The target was the PRC barrel domain of ribosome maturation factor RimM from Xanthomonas campestris pv. campestris.

Target sequence: PDEYYWVDLEGLQVETVEGVKLGTVSHLFSTGSNDVVVVRGDRERMIPFVLPEYVKSVDFEANLIVVDWDPDF

Starting nanobody, numbered sequentially: QWQLVESGGGLVQAGGSLRLSCTASGFTSSDIWWGWYRQTAGNEREWVAFIFSDGGTYYADSVKGRFTISRDNAKNTVYLQMNSLKPEDTAVYYCAAKEARPGSRGHWGQGTPVTVSS

Structure prediction before any mutation:
């Protein structure tokens, strides 16, 4: 299936679609209606883990997640 | 265009409490993520607490059990109740909001200073 085990996402690099490096995945959590990925870099960011709207790709070979997210938020 | 206005900051003794408020105008979406950030001199802004569009909350470890975020959608207002304040909580506190949709930008207030004296 197209589901991801959350533990497999920990440590992956995260960049925006513009190429801004945000850091690495720390963990995920659920708010009940949203899955959220916590990314640690210069600071922590919380990004909806929702494909394809916010998360554009998850590439385990490249160790990379690409997100559509405002890097200043 | 969005405007966010914080209030409620000030000087308080360690162990004391403050309640911050942030009122937003210029938006029409009900699907909004709200947050509080803080910034000390010479450091990046750090997140403190978020409240998501479904009402779920998430807190930085340094404030869990002491701070509570809440919102009043009818007033377009988010609150941060800060209890058991410590000198390390001294910072400028910023309200932030973002529509929960792709391509949206975050919006920030001008900040409200909080000083916790020992």
């Amino acid at each position: 299936p197209d589901e991801y085990y959350w533990v497999d996402l920990e440590g992956l690099q995260v960049e925006t679609v513009e190429g801004v490096k945000l850091g690495t995945v720390s963990h995920l959590f659920s708010t009940g209606s949203n899955d959220v990925v916590v990314v640690r870099g210069d600071r922590e960011r919380m990004i909806p883990f929702v494909l394809p709207e916010y998360v554009k790709s998850v590439d385990f070979e490249a160790n990379l997640i690409v997100v559509d997210w405002d890097p200043d938020f | 265009q969005w405007q966010l206005v914080e209030s409620g900051g000030g000087l308080v003794q360690a162990g004391g409490s403050l309640r911050l408020s942030c009122t937003a105008s210029g938006f029409t979406s009900s699907d909004i993520w709200w947050g509080w950030y803080r910034q000390t001199a010479g450091n990046e802004r750090e997140w403190v607490a978020f409240i998501f569009s479904d009402g779920g909350t998430y807190y930085a470890d340094s404030v869990k059990g002491r701070f509570t975020i809440s919102r009043d959608n009818a007033k377009n207002t988010v609150y941060l109740q800060m209890n058991s304040l410590k000198p390390e909580d001294t910072a400028v506190y910023y309200c932030a909001a973002k529509e929960a949709r792709p391509g949206s930008r975050g919006h920030w207030g001008q900040g409200t200073p909080v000083t916790v004296s020992s």

All structures and outcomes here were computed, and none was measured by experiment.

## Mutant 1: D54E and G103S

Pairing D54E in CDR2 with G103S in CDR3 left predicted binding about the same. The aspartate had hydrogen-bonded to target T31 and S33, whereas the longer glutamate bonded to N34. S103 added hydrogen bonds to target D68, which the glycine had only grazed. Gains and losses may have cancelled, and the starting sequence remained the working design.

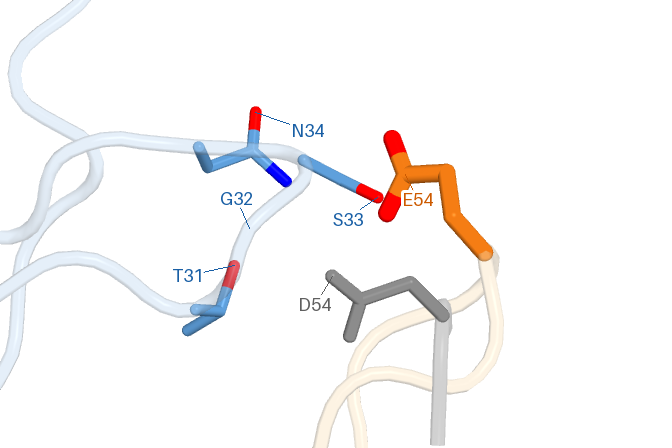
D54E beside target T31, S33 and N34, with the old side chain in gray, the new one in orange and target residues in blue. Each close-up shows one of several predicted models, with close polar atoms joined by dashes; only those that persist from model to model count as bonds in the text.

## Mutant 2: D54T and G103N

D54T and G103N, at the same positions, gave a poorer predicted binder. The mutant could not be placed reliably on the target, so no contacts explained the result, and neither edit was kept.

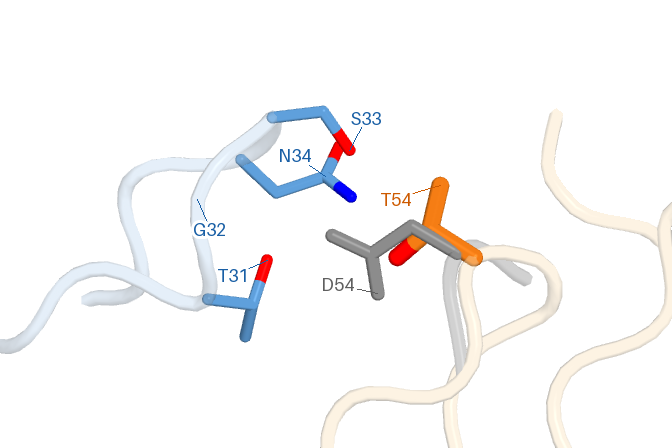
D54T near target T31, S33 and N34, with the mutant laid onto the earlier design's pose.

## Mutant 3: W33M

The modelled interface improved with W33M in CDR1. The tryptophan had rested against target P48 and W69, and the methionine lay against Y54 and W69. A slimmer, flexible hydrophobic side chain probably fitted more easily beside these aromatic rings. The edit entered the working design.

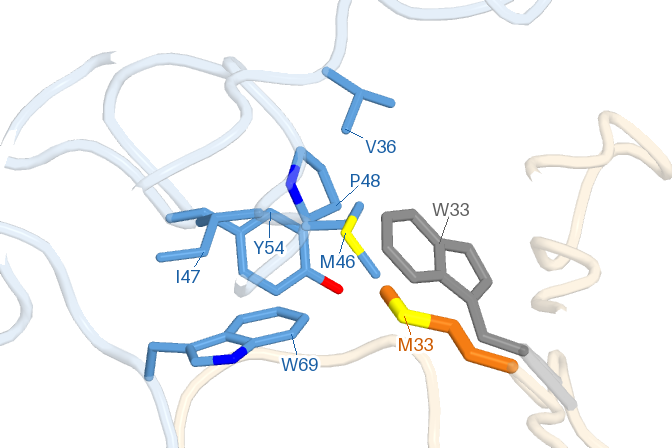
W33M among target M46, P48, Y54 and W69.

## Mutant 4: Y58R and K98M

Y58R in CDR2 and K98M in CDR3 were together predicted to boost binding. The arginine kept the tyrosine's hydrogen bond to target H27 and its packing against F29 and M46, but lost V38. M98 touched target W69 and F73 just as the lysine had, while binder M33 lost contact with target Y54.

No new contact explained the gain. Removing a charge from beside the aromatic rings may have helped, although the effects of the two edits could not be separated. Both were carried forward.

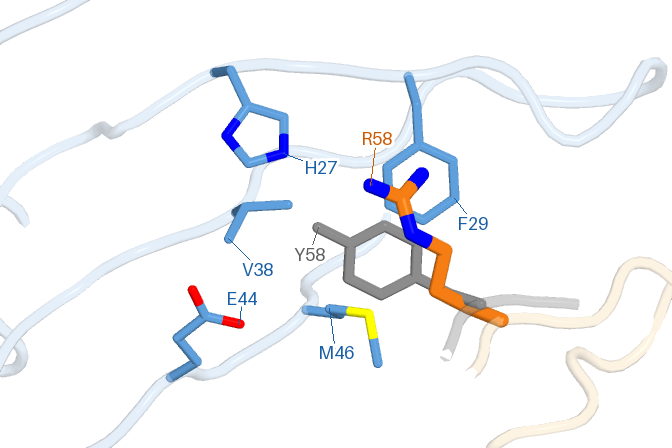
Y58R with target H27, F29, V38 and M46.

## Mutant 5: S104K

S104K in CDR3 made a better predicted binder. The serine had scarcely reached target D70. The lysine formed salt bridges with target E53 and D68, hydrogen-bonded to the backbone of E53 and lay along Y54 and W69, while its own backbone bonded to D68. Lysine appeared well suited to this patch, offering a positive tip to the acids and a hydrocarbon stem to the rings.

Binder M33 also gained contact with target P48 and F73. These gains evidently outweighed the hydrogen bonds lost between the binder's A100 and R101 backbone and target Y54, and between binder D54 and target S33. K104 joined the working design.

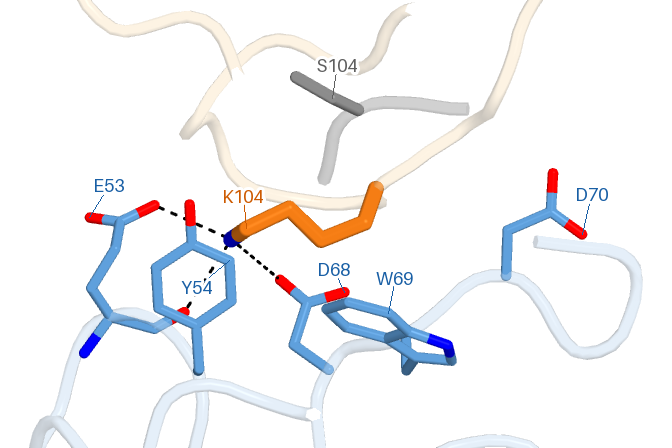
S104K among target E53, Y54, D68, W69 and D70.

## Mutant 6: M33E and K104S

With M33E and K104S, the modelled interface deteriorated sharply. Returning to serine removed the salt bridges to target E53 and D68 and the packing beside them. E33 hydrogen-bonded to target Y54 and still touched F73, but gave up the methionine's contacts with P48 and W69. A carboxylate was probably costly in this hydrophobic part of an acidic target. Both edits were discarded.

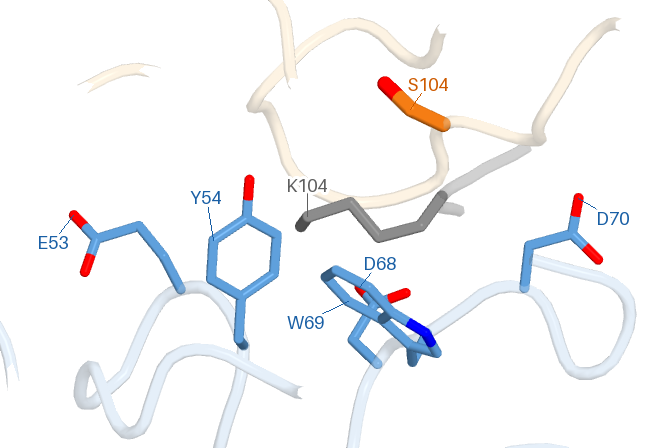
K104S beside target E53, D68 and D70.

## Mutant 7: A100S and K104G

The CDR3 edits A100S and K104G produced a mutant that was inferior by the score. Glycine had no side chain to reach target E53 and D68. S100 exchanged the alanine's packing against target E53 for a hydrogen bond to Y54, and the backbone of binder R101 switched partners in the same way. These bonds apparently could not replace the lysine's contacts, and the working design stood.

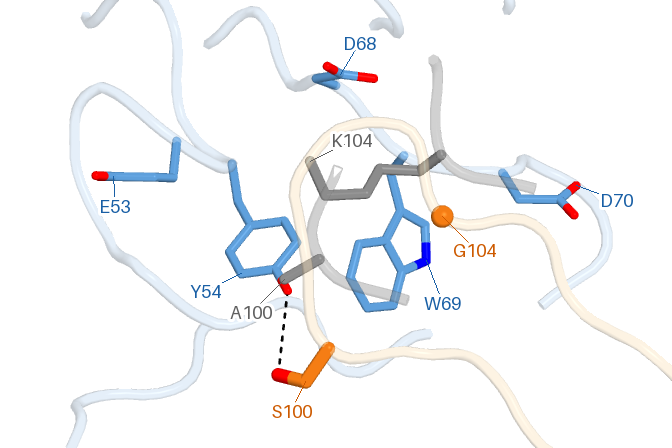
K104G and A100S near target E53, Y54 and D68.

## Mutant 8: M33H and M98K

Combining M33H with M98K was predicted to diminish binding greatly. The histidine hydrogen-bonded to target Y54 and stayed against W69 and F73, but lost P48. K98 had the same aromatic neighbors as the methionine, and binder K104 lost its bond to the backbone of target E53. The likely problem was more polar chemistry against a hydrophobic surface, even though much of the packing survived. Neither edit was retained.

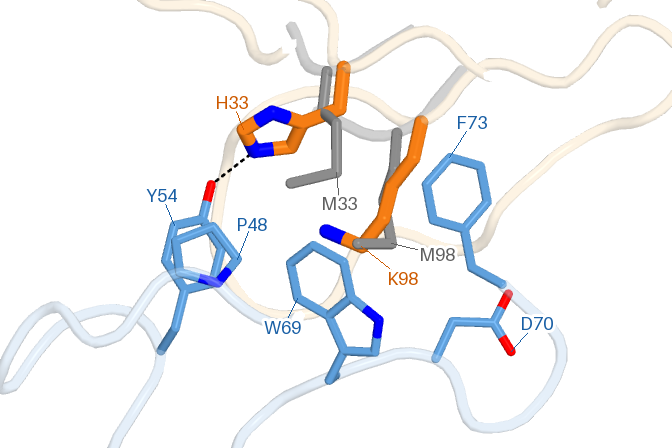
M33H and M98K with target P48, Y54, W69 and F73.

## Mutant 9: F50P and R105T

A far poorer predicted binder resulted from F50P in CDR2 and R105T in CDR3. The phenylalanine had spanned target M46 and F73, but proline reached only M46. Proline also lacks a backbone NH and could have disturbed the binder's strand. Position 105 only brushed target D70 with either side chain, making F50P the more plausible cause, though it was not tested alone. The pair was dropped.

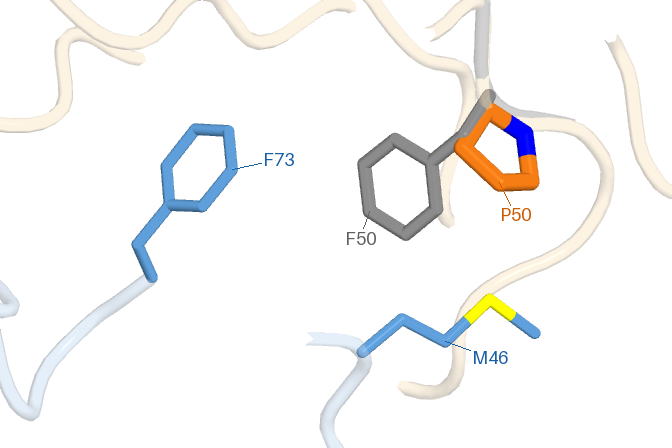
F50P beside target M46 and F73.

## Mutant 10: K104G

On its own, K104G made the modelled interface deteriorate. The salt bridges to target E53 and D68 disappeared along with the packing against Y54 and W69, and binder M33 lost target P48 and F73. Hydrogen bonds returned elsewhere, to target S33 and Y54, without making up the difference. This single edit confirmed the predicted value of K104, which stayed.

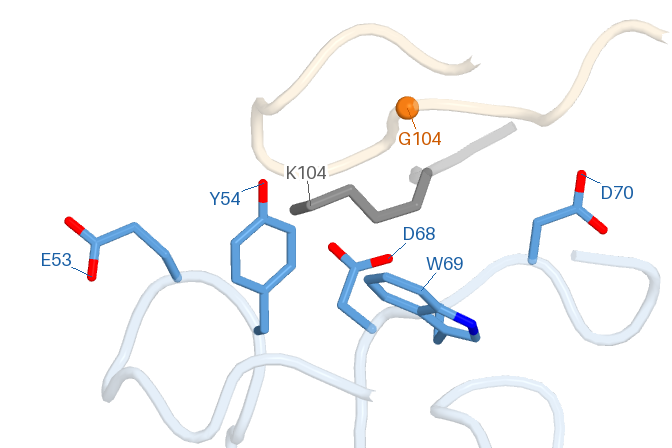
K104G among target E53, Y54, D68 and W69.

## Mutant 11: R58L and A100L

The mutant carrying R58L and A100L was markedly inferior by the score. L58 touched target F29 and M46, as the arginine did in the working design, while L100 lay against target Y54 instead of E53. Nearby, binder M33 lost target P48, binder F52 moved from target F29 to P48, and binder D54 lost its hydrogen bond to target T31. The leucines may have unsettled their neighbors, but the contacts did not clearly explain so large a decline. Both were set aside.

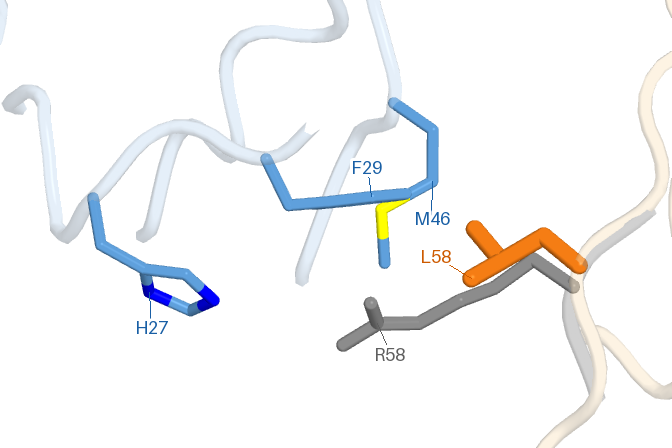
R58L near target H27, F29 and M46.

## Mutant 12: M98K and K104S

Restoring two starting residues through M98K and K104S was predicted to diminish binding. K98 still met target W69 and F73, but S104 lost the salt bridges to E53 and D68, and renewed bonds from the binder's backbone to target Y54 did not compensate. The working design was unchanged.

Each of these edits had fared much worse when paired with a polar residue at binder position 33, in mutants 6 and 8. That suggested M33E and M33H had carried costs of their own.

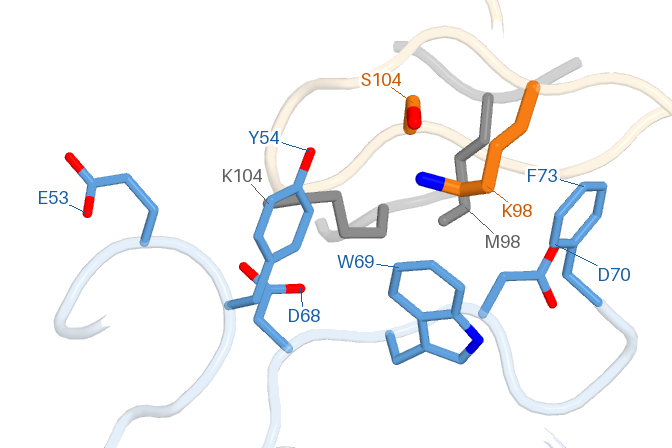
K104S and M98K with target E53, D68, W69 and F73.

## Mutant 13: D54S and R58M

D54S and R58M, both in CDR2, improved the modelled interface. M58 kept target F29 and M46 and added V36, which neither arginine nor leucine had reached. S54 gave up the aspartate's hydrogen bond to target T31 but kept the one to N34, sitting against S33 and N34. Binder F52 left target F29 and gained N34 and P48.

An unbranched, uncharged chain may have suited the hydrophobic strand surface, and a small neutral residue the adjacent loop. Neither edit could be credited alone, and both entered the working design.

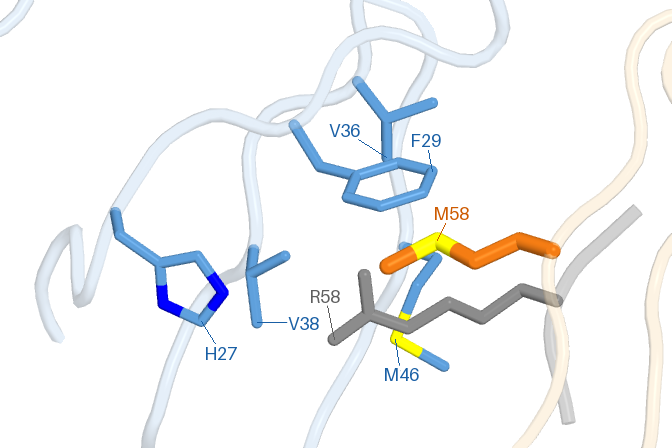
R58M among target F29, V36, V38 and M46.

## Mutant 14: F52I and S54Q

F52I with S54Q in CDR2 yielded a much poorer predicted binder. The phenylalanine had covered target T31, N34, V36 and P48, of which isoleucine retained only P48. The glutamine lost the serine's hold on target S33 and N34 and merely skimmed E53 and Y54. Releasing the target's T31 to N34 loop at both positions probably caused the decline, and the edits were rejected.

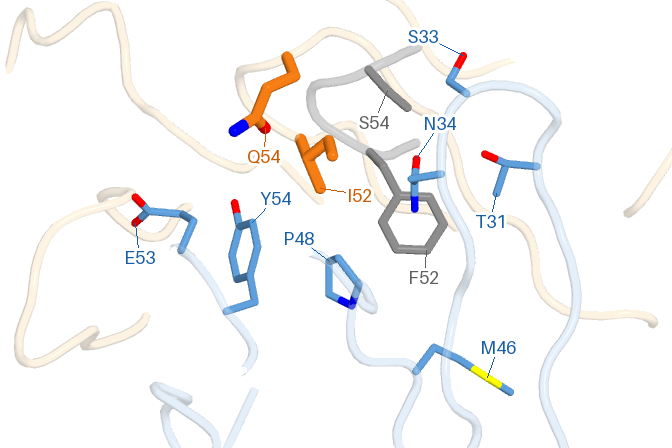
F52I and S54Q with target T31, S33, N34, P48, E53 and Y54.

## Mutant 15: M98K and K104G

The modelled interface deteriorated severely under M98K and K104G. Glycine again lost the lysine's network around target E53 and D68, and this time K98 touched F73 without reaching W69. Neither position therefore packed against target W69. Contacts from CDR2 to target T31 and S33 also loosened, and binder W47 lost a hydrogen bond to target E44. M98 and K104 were kept.

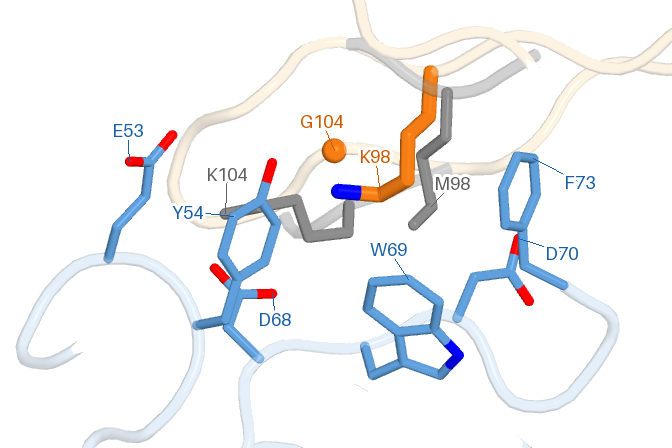
K104G and M98K beside target E53, D68, W69 and F73.

## Mutant 16: M98K and K104S

M98K and K104S, now made alongside S54 and M58, were far inferior by the score and were not adopted. S104 hardly touched the target, and K98 retained only target F73. The same pair had cost less in mutant 12, where K98 still met target W69, so the size of the penalty seemed to depend on the surrounding design.

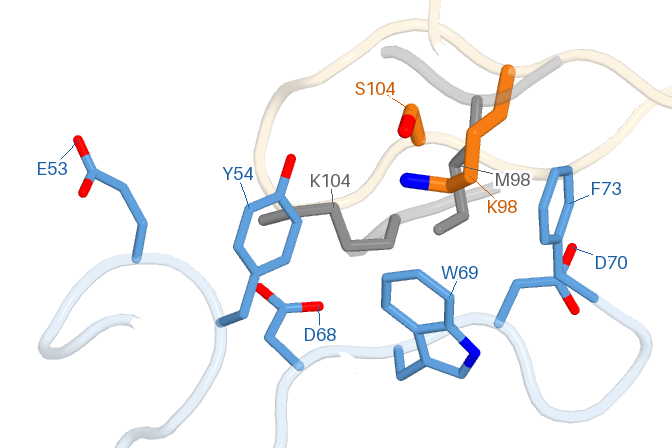
K104S and M98K near target E53, D68, D70, W69 and F73.

## Mutant 17: F52L

F52L left the design about level by the score. The pose shifted, with leucine touching target P48 and Y54 and giving up T31, N34 and V36. Binder S54 lost its hydrogen bond to target N34, but binder M33, W47 and F50 gained packing against target Y54, F29 and P48, respectively. The new packing may have offset the losses, and the working design kept F52.

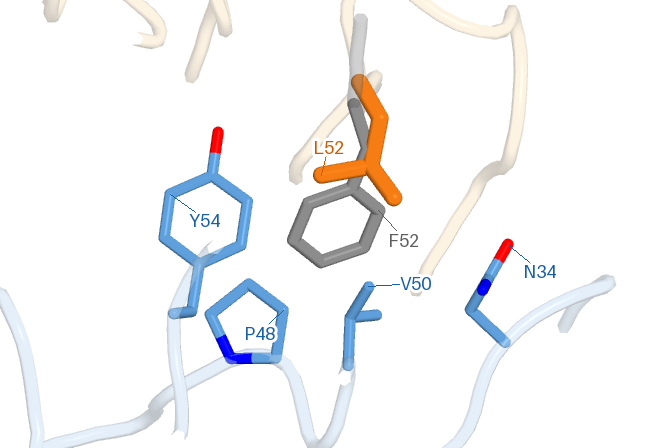
F52L near target N34, P48, V50 and Y54, with the old binder laid onto the new pose.

## The resulting design

The best design was mutant 13, which differed from the start by W33M, D54S, Y58M, K98M and S104K. It was a far better predicted binder than the starting nanobody, and its interface was modelled with confidence.

Final sequence: QWQLVESGGGLVQAGGSLRLSCTASGFTSSDIMWGWYRQTAGNEREWVAFIFSSGGTMYADSVKGRFTISRDNAKNTVYLQMNSLKPEDTAVYYCAAMEARPGKRGHWGQGTPVTVSS

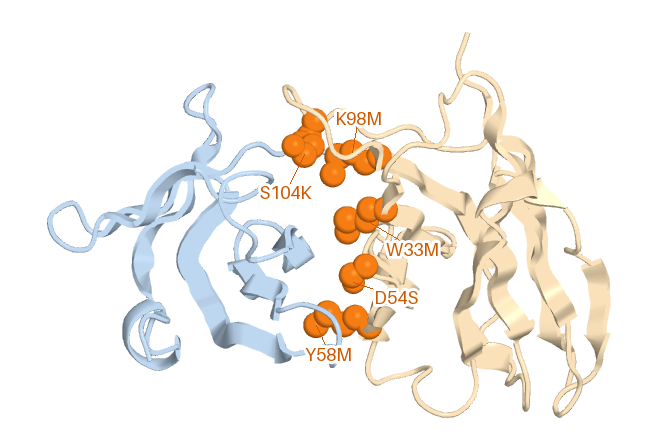
The whole final complex, with the target in pale blue, the binder in pale orange and side chains that differ from the start as orange spheres.

The predictions favored hydrophobic cover for target P48, W69 and F73, supplied by methionines at binder positions 33 and 98. The evidence for M33 was more direct, since position 98 was never edited alone. Binder F50 linked target F73 to M46, supported by the unedited W47, A96 and W108. At the acidic edge of this patch, the predictions favored lysine at binder position 104, long enough to lie along target Y54 and W69 while pairing with E53 and D68.

In CDR2, the preferred combination was a flexible, nonpolar M58 against target F29, V36 and M46, with a small, polar S54 beside target N34. Binder position 52 accepted phenylalanine or, in a shifted pose, leucine.

The predictions argued against shortening K104 to glycine or serine. On the evidence of paired edits, they also disfavored polar or charged residues at binder positions 33 and 98, proline at 50, isoleucine at 52 with glutamine at 54, threonine at 54 with asparagine at 103, and leucines at both 58 and 100. Added hydrogen bonds to target Y54 never made up for lost hydrophobic packing or the salt bridges of K104.